# Design review: a minibinder for a bacterial Hsp90 ATPase activator homologue

The target is a bacterial Activator of Hsp90 ATPase homologue 1/2-like C-terminal domain-containing protein.

Target sequence: MNPTQTSNTIVVEVQIRATAERVFEALTNPDQRVQWWTAGGRFQATHMLSDLRPGGRWMMRGIGVGDKPFRVDGEYRDVERPRLLVFTWRPDWQGDATETMVQVDLEEKDGITMVRLTHSGLTSESARASHRGWPELLTSLQMYVEEQVQPGRKRSV

Starting binder sequence: MPREEFTEAALRAWLFENDDRAYDDPEWAVREIRARWPDPEDQRAARRFLRRQAGRVFEAWERLD

Predicted complex (target, then binder):
């Protein structure tokens, strides 16, 4: 399906040359999550707390555009390692933002993992606009994970 | 101060309930955790848990040792 957004949903896909287990670990291990959660340095995650189980809470903090702190938290709704991660999403940059839902599907074939991220419940244009960064973040995830698998090729300094 | 059985779940719950202040003042968080679970074995377990999370409280824990 093309990248066309519906009025309340963002869907992004990326292929990563790594196993689903390694991709899932990067998505869920706080120590790894903060290393790749960036978009060219315009923002950077620096802190994460996670209870990785259905019903477990999680939180991530960092420094955003203009050195302004950001925070987002949520609750895991489904955790099926390494194929599926579903969690709620409550960012502080939307004020009294309605809790939304993010689903990440991982499908591995021949050592390559297709990652599909679906962010639903974005019922206002402002909410959708404030989350247009998902494609760049998934590219950062791809680069991070692929560097770990093939460290002989340098992509960063 | 009420004595609580240490578990990683209890520490995690405490960190979630206090995350704003722990982020702004991680040395305060270390002192509160050590006071809440003063047993040395519990403090070793707390330190191991904090190392696995990404954040300022583990760094402060190491500075205050």
């Amino acid at each position: 399906m093309n990248p066309t957004q519906t009025s309340n949903t963002i869907v992004v896909e990326v292929q990563i040359r790594a196993t689903a287990e390694r991709v899932f670990e990067a998505l869920t291990n706080p120590d790894q999550r903060v290393q790749w959660w960036t978009a060219g340095g315009r923002f950077q995650a620096t802190h994460m707390l996670s209870d990785l189980r259905p019903g477990g809470r999680w939180m991530m903090r960092g420094i955003g555009v203009g050195d302004k702190p950001f925070r987002v938290d949520g609750e895991y709704r489904d955790v099926e390692r390494p194929r599926l991660l579903v969690f709620t999403w409550r960012p502080d940059w939307q004020g009294d933002a309605t809790e939304t839902m993010v689903q990440v599907d991982l499908e591995e074939k021949d050592g390559i993992t297709m990652v599909r991220l679906t962010h639903s419940g974005l019922t206002s244009e402002s909410a959708r606009a404030s989350h247009r960064g998902w494609p760049e973040l998934l590219t950062s995830l791809q680069m991070y994970v692929e560097e770990q698998v093939q460290p002989g090729r340098k992509r960063s300094v | 101060m009420p004595r609580e059985e240490f578990t990683e779940a209890a520490l995690r719950a405490w960190l979630f309930e206090n995350d704003d202040r722990a982020y702004d003042d991680p040395e305060w968080a270390v002192r509160e955790i050590r006071a809440r679970w003063p047993d040395p074995e519990d403090q070793r377990a707390a330190r191991r848990f904090l190392r696995r999370q990404a954040g300022r409280v583990f760094e402060a824990w190491e500075r205050l040792d």

All structures and changes in binding described here are computational predictions, and none is confirmed by measurement.

## Step 1: p.Phe16Ser + p.Asp19Glu

The starting design is the first reference. On its helix 1, Phe16 rests against target Leu49, Arg57, Trp58 and Met59, while Asp19 contacts target Met59 and forms salt bridges with Arg61 and Arg71.

The predicted binding outcome for p.Phe16Ser + p.Asp19Glu, compared with the reference, is a large loss. The variant cannot be placed reliably on the target and is dropped. Losing the aromatic ring is a plausible cause, but this step cannot separate the two substitutions.

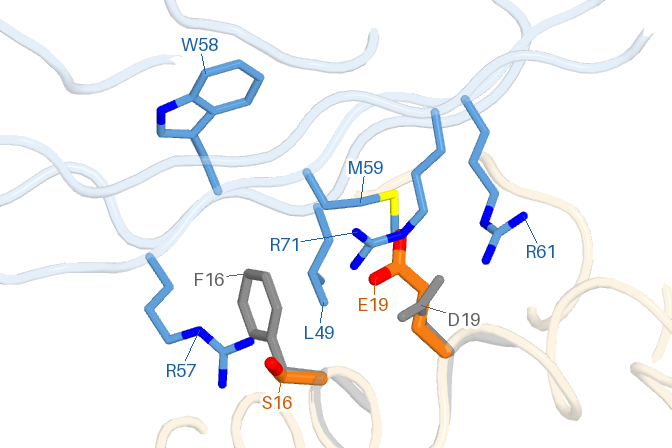
The p.Phe16Ser + p.Asp19Glu variant is laid onto the reference pose, with old side chains gray, new ones orange, and target Leu49, Arg57, Trp58, Met59, Arg61 and Arg71 blue. Only one of the repeated predictions is pictured each time, with dashes for its possible hydrogen bonds; the text goes by what most predictions agree on, which may be fewer bonds.

## Step 2: p.Asp19Phe + p.Tyr23Phe

Binder Asp19 pairs with target Arg61 and Arg71. One helical turn along, binder Tyr23 lies against target His47 and Arg61.

Relative to the reference, p.Asp19Phe + p.Tyr23Phe makes the predicted interaction stronger, and this variant becomes the reference. The pose shifts. Phe19 spreads over target His47, Met48, Leu49, Met59, Met60 and Arg61, while Phe23 contacts target His47 and makes a backbone hydrogen bond to it. Binder Asp20 gains a salt bridge to target Arg71, and binder Asp24 gains one to target Arg61. The pair probably helps by covering more nonpolar surface while neighbouring acids take over the charge pairing.

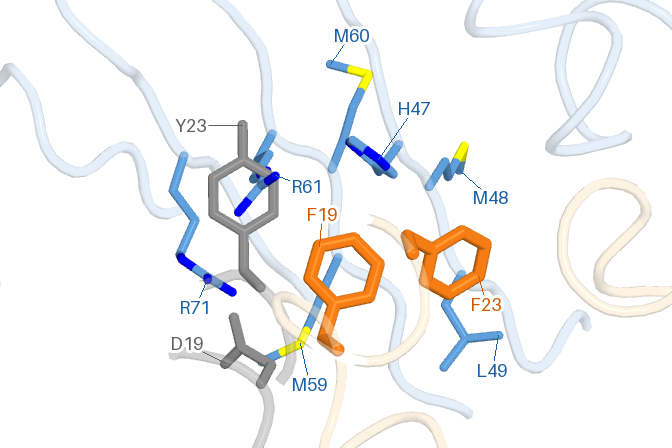
The p.Asp19Phe + p.Tyr23Phe substitutions appear with target His47, Met48, Leu49, Met59, Met60, Arg61 and Arg71.

## Step 3: p.Phe16Glu

This substitution puts an acid in place of the binder ring that covers target Leu49, Arg57, Trp58 and Met59.

The thing to know about p.Phe16Glu is that it greatly weakens the modelled interaction. No dependable binding arrangement emerges, and the reference stands. Although target Arg57 offers a positive charge, the site seems to need nonpolar coverage, and burying a carboxylate there would be costly.

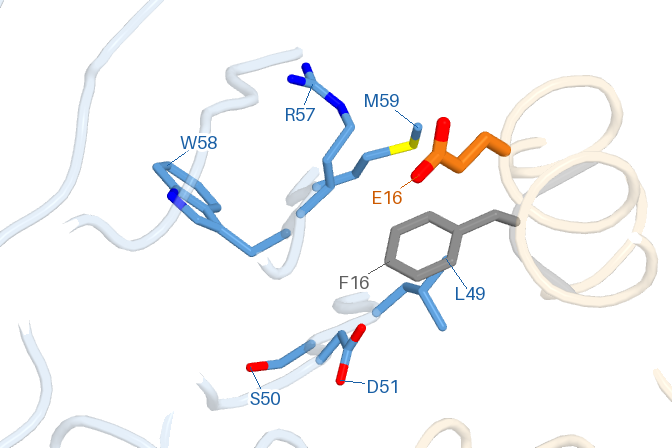
The p.Phe16Glu site is shown with target Leu49, Ser50, Asp51, Arg57, Trp58 and Met59.

## Step 4: p.Arg12Glu

The binder is changed by p.Arg12Glu, which reverses the charge of a helix 1 residue that lies against target Asp51 and forms a salt bridge with it.

What follows for predicted binding is severe impairment. The variant has no trustworthy pose, so Arg12 stays. The likely reason is that an attractive pair becomes two acids that repel each other.

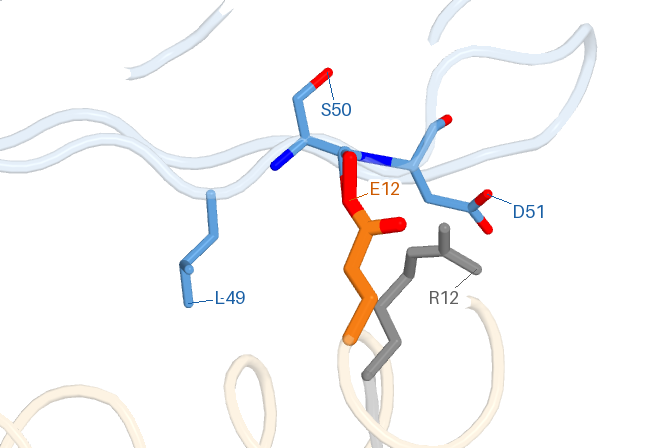
The p.Arg12Glu site appears beside target Leu49, Ser50 and Asp51.

## Step 5: p.Gly55Asp

Binder Gly55, on helix 4, only grazes target Asp31.

When p.Gly55Asp goes into the binder, predicted affinity roughly holds, and the reference is unchanged. Asp55 makes fuller contact with target Asp31 but brings a like charge close to it. The two effects may cancel, or this position may simply contribute little.

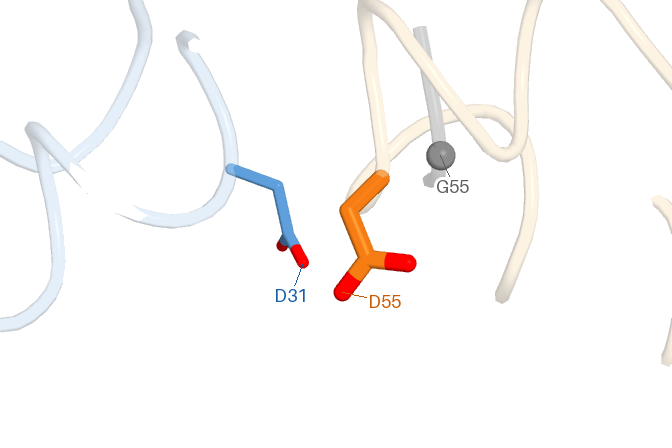
The p.Gly55Asp substitution is drawn with target Asp31.

## Step 6: p.Phe19Leu + p.Gln53Leu

Binder Phe19 spans the target strands from His47 to Leu49 and from Met59 to Arg61. Binder Gln53, on helix 3, lightly brushes target Leu49 and Ser50.

Against the reference, the computed binding outcome for p.Phe19Leu + p.Gln53Leu is a loss, and neither substitution is kept. The pose is too uncertain to give new contacts. Leucine may cover the strands less well than a flat ring, though the change at position 53 could also contribute.

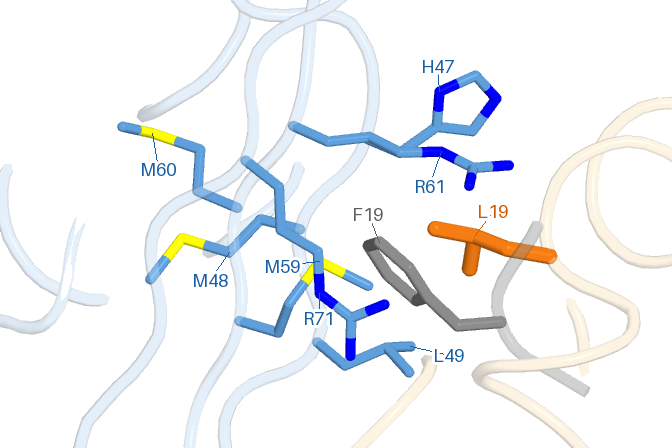
The p.Phe19Leu substitution is shown with target His47, Met48, Leu49, Met59, Met60, Arg61 and Arg71.

## Step 7: p.Gln53His

Here binder Gln53, with its marginal contact to target Leu49 and Ser50, is replaced alone.

Relative to the reference, p.Gln53His makes the predicted interaction neither clearly stronger nor weaker, and it is not adopted. His53 skims target Pro30, Met48 and Leu49. It appears to trade one set of faint contacts for another.

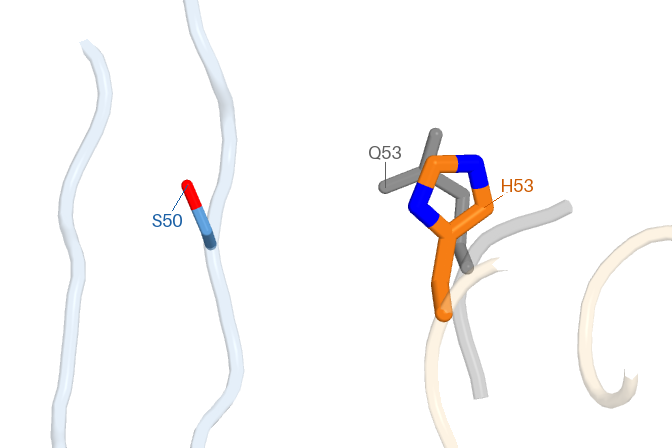
The p.Gln53His site appears with target Ser50.

## Step 8: p.Arg12Trp + p.Phe16Tyr

Binder Arg12 pairs with target Asp51, and binder Phe16 sits on the patch around target Leu49 and Trp58.

The main point about p.Arg12Trp + p.Phe16Tyr is that it sharply weakens the predicted interaction. The variant finds no reliable placement and is discarded. Tryptophan cannot form the salt bridge, and tyrosine adds a hydroxyl that may be hard to bury. Either could be responsible, so the effect of Tyr16 alone remains unknown.

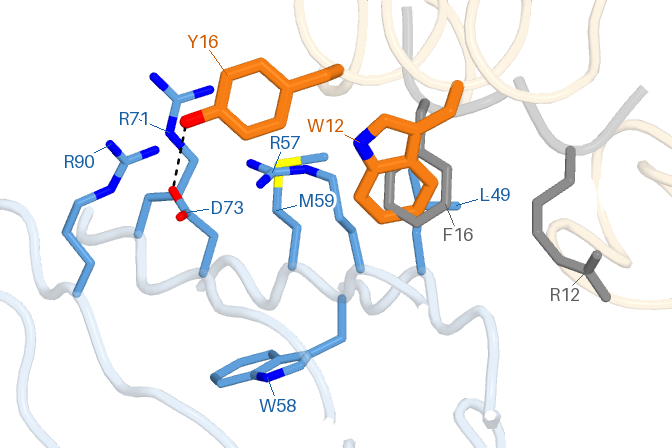
The p.Arg12Trp + p.Phe16Tyr substitutions are drawn with target Leu49, Arg57, Trp58, Met59, Arg71, Asp73 and Arg90.

## Step 9: p.Asp20Gln

The binder is changed by p.Asp20Gln, neutralising a helix 1 acid that contacts target Arg61 and forms salt bridges with both Arg61 and Arg71.

What follows is a large impairment of modelled binding, with no well-defined pose, and Asp20 is retained. Glutamine can still form hydrogen bonds, which suggests that the negative charge is what matters beside these target arginines, although the extra length may also fit poorly.

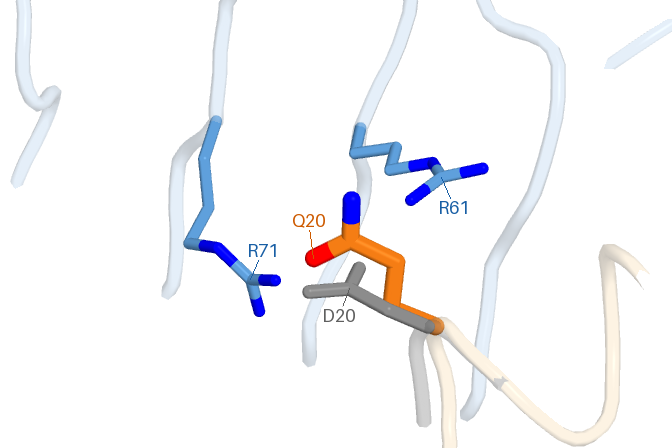
The p.Asp20Gln variant is laid onto the reference pose beside target Arg61 and Arg71.

## Step 10: p.Arg12Glu + p.Phe16Glu

Acids replace both binder Arg12, the partner of target Asp51, and binder Phe16, which covers target Leu49 and Arg57 to Met59.

With p.Arg12Glu + p.Phe16Glu in the binder, expected affinity falls steeply. No credible complex results, and the reference stands. This agrees with steps 3 and 4: charge repulsion and lost nonpolar contact probably both apply, and neither substitution rescues the other.

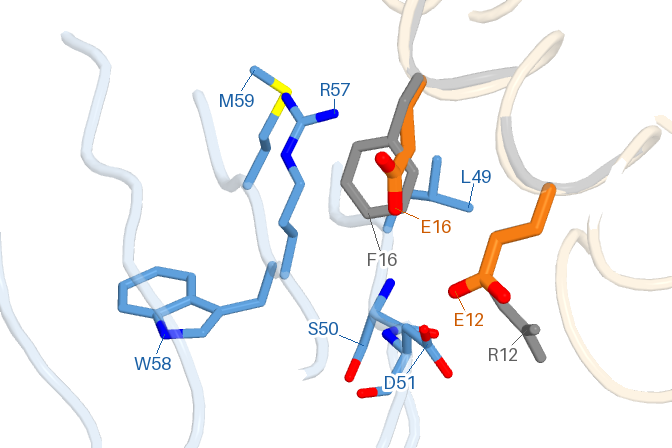
The p.Arg12Glu + p.Phe16Glu variant is overlaid on the reference pose with target Leu49, Ser50, Asp51, Arg57, Trp58 and Met59.

## Step 11: p.Phe19Ile

Binder Phe19 lies across the target strands carrying His47, Leu49, Met59 and Arg61.

The predicted binding outcome for p.Phe19Ile, set against the reference, is a loss. Its placement is uncertain, and Phe19 stays. Hydrophobicity alone seems insufficient here: isoleucine is smaller and branches near the backbone, so it probably cannot match the ring's reach. The leucine variant in step 6 fits the same need for a broad side chain.

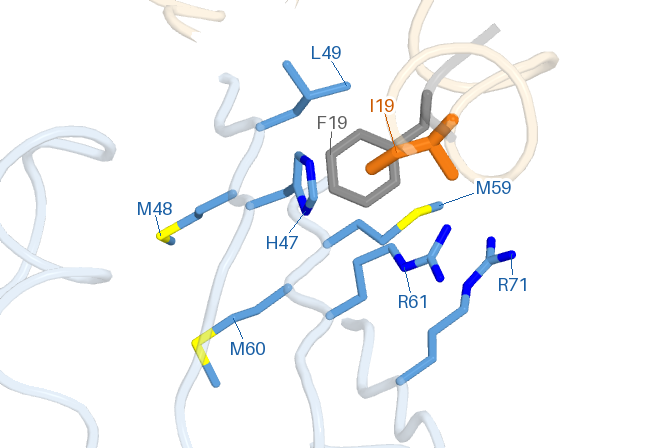
The p.Phe19Ile site is shown among target His47, Met48, Leu49, Met59, Met60, Arg61 and Arg71.

## Step 12: p.Gly55Asn

A neutral amide replaces binder Gly55, which has only glancing contact with target Asp31.

Compared with the reference, p.Gly55Asn leaves the computed interaction about as strong, and it is not carried forward. Asn55 likewise just reaches target Asp31. Together with step 5, this suggests that a small polar side chain adds little here, whether charged or not.

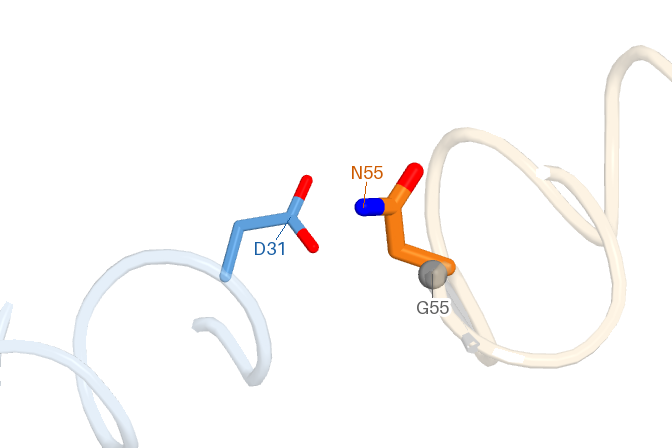
The p.Gly55Asn site is shown with target Asp31, with the reference binder laid onto the new pose.

## Step 13: p.Gln53Trp

A large aromatic side chain replaces binder Gln53, which is still only in light contact with target Leu49 and Ser50.

The thing to know about p.Gln53Trp is that it strengthens the predicted interaction, and the variant becomes the reference. Trp53 settles against target Pro30. Aromatic faces pair well with proline rings, and the broad indole probably makes a contact that the smaller histidine of step 7 can only approach.

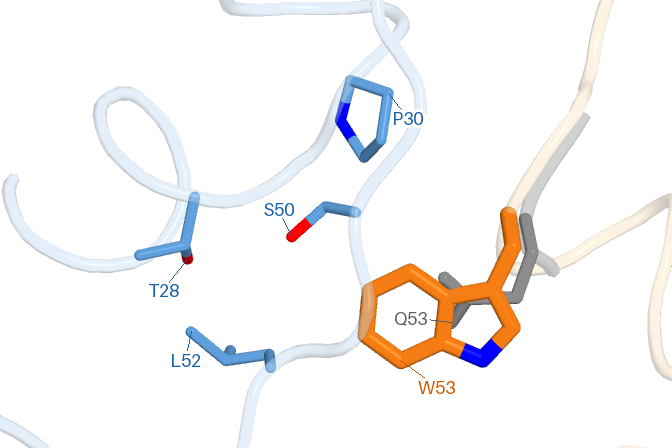
The p.Gln53Trp substitution appears with target Thr28, Pro30, Ser50 and Leu52.

## Step 14: p.Leu15His + p.Phe16Ile

The binder is changed by p.Leu15His + p.Phe16Ile. Both original residues contact target Leu49, and Phe16 also reaches target Arg57, Trp58 and Met59.

The consequence for predicted binding is severe impairment. The variant lacks a reliable pose and is set aside. A more polar residue at position 15 and a smaller one at 16 may leave target Leu49 poorly covered, but their shares of the loss cannot be separated.

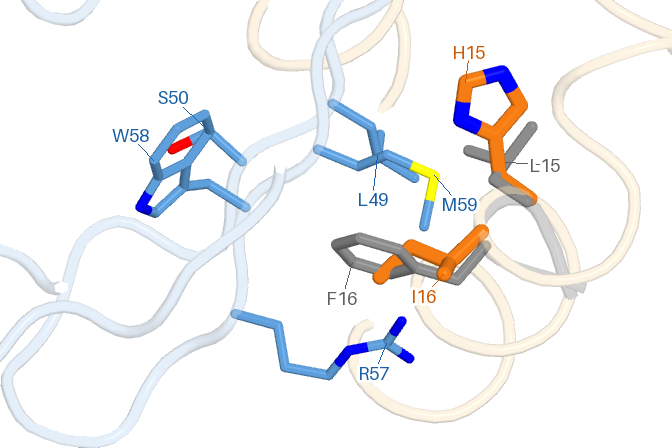
The p.Leu15His + p.Phe16Ile variant is laid onto the reference pose with target Leu49, Ser50, Arg57, Trp58 and Met59.

## Step 15: p.Arg56Gln

Binder Arg56, on helix 4, forms hydrogen bonds to the backbone of target Thr46 and to target His47.

When p.Arg56Gln goes into the binder, predicted affinity rises greatly, making this variant the reference. Gln56 keeps the bond to the Thr46 backbone and loses the one to His47, while binder Arg52 now sits near the like-charged target Arg81. These contacts do not explain the gain. One possibility is that shedding a positive charge suits this arginine-rich face of the target.

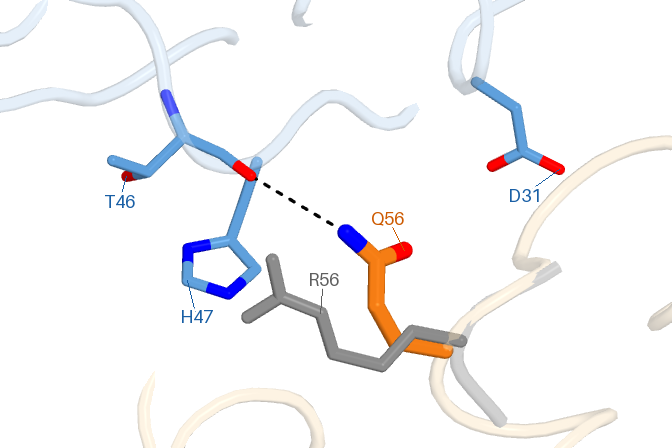
The p.Arg56Gln site is drawn with target Asp31, Thr46 and His47.

## Step 16: p.Phe16Arg

In the current reference, binder Phe16 contacts target Ser50 as well as Leu49, Arg57, Trp58 and Met59.

The modelled binding outcome for p.Phe16Arg, relative to that reference, is a large loss. No convincing pose is found, and Phe16 is kept. Arginine may be repelled by target Arg57, but since glutamate also fares badly, the simpler inference is that this patch suits a nonpolar ring better than either charge.

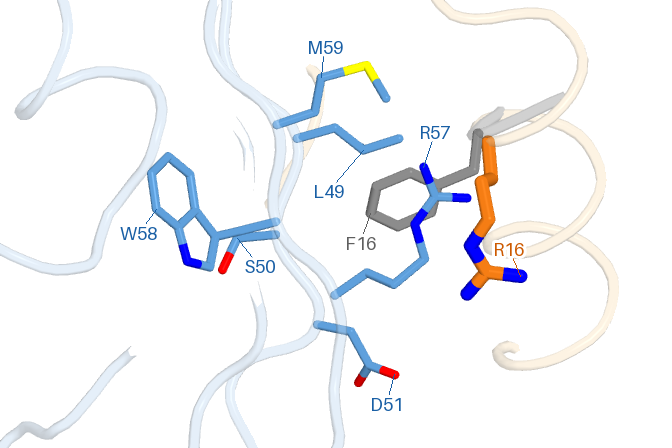
The p.Phe16Arg variant is overlaid on the reference pose with target Leu49, Ser50, Asp51, Arg57, Trp58 and Met59.

## Step 17: p.Ala35Glu

Binder Ala35 sits on helix 2 and has no persistent contact with the target.

Relative to the reference, p.Ala35Glu makes the predicted interaction neither appreciably stronger nor weaker, and it is not kept. Glu35 makes no lasting contact either, which probably explains why the added charge matters little.

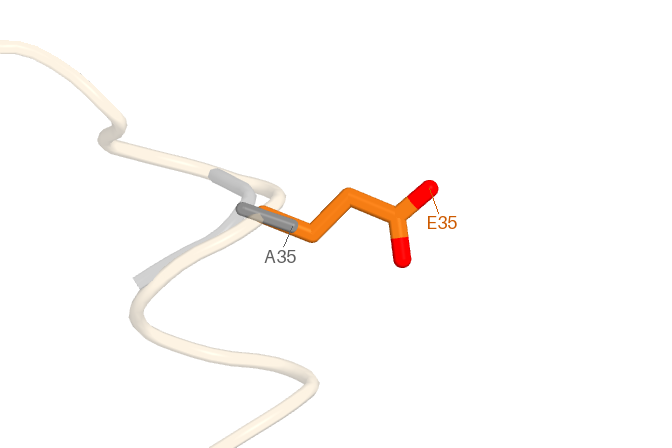
The p.Ala35Glu site is shown with no target residue close enough to draw.

## The final design

The best design is the reference from step 15, carrying p.Asp19Phe + p.Tyr23Phe + p.Gln53Trp + p.Arg56Gln. Its predicted binding is far better than that of the starting design, and its interface is modelled with confidence.

Final binder sequence: MPREEFTEAALRAWLFENFDRAFDDPEWAVREIRARWPDPEDQRAARRFLRRWAGQVFEAWERLD

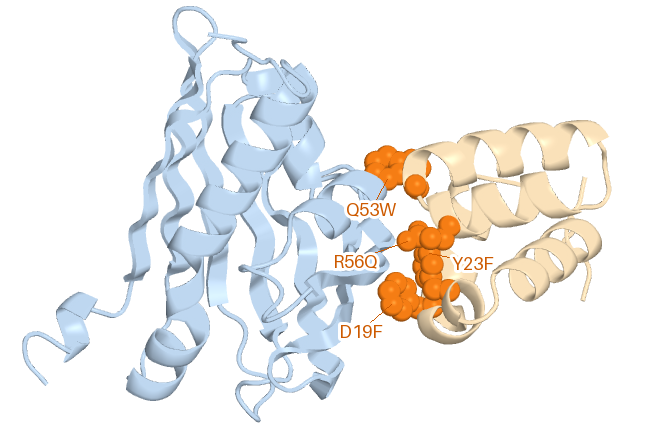
The whole final complex shows the target in pale blue and the binder in pale orange, with side chains that differ from the start as orange spheres.

## What this target wants from a binder

The predictions favor a helix 1 that lays nonpolar side chains across the target strands around Leu49 and Met59. Binder Phe16 and Phe19 form this core, flanked by Leu15 on target Leu49 and Phe23 on target His47. Every variant that replaces either core phenylalanine fares worse, although several carry a second substitution. Positions 15 and 23 are never changed alone, so their individual importance is uncertain.

Around the core, the predictions favor complementary charges: binder Arg12 against target Asp51, binder Asp20 against target Arg61 and Arg71, and binder Asp24 against target Arg61. Single substitutions support the first two, while the case for Asp24 rests on its modelled contact.

Beyond helix 1, they favor a large aromatic at binder position 53, where tryptophan meets target Pro30 and Leu52 in the final model. At position 56 they favor neutral glutamine over arginine, with the hydrogen bond to the target Thr46 backbone preserved. The substitutions tried at binder positions 35 and 55 make little difference.

On these predictions, the changes to avoid in the binder are a charge of either sign at position 16, a smaller aliphatic side chain at 19, charge reversal at 12 and loss of the acid at 20.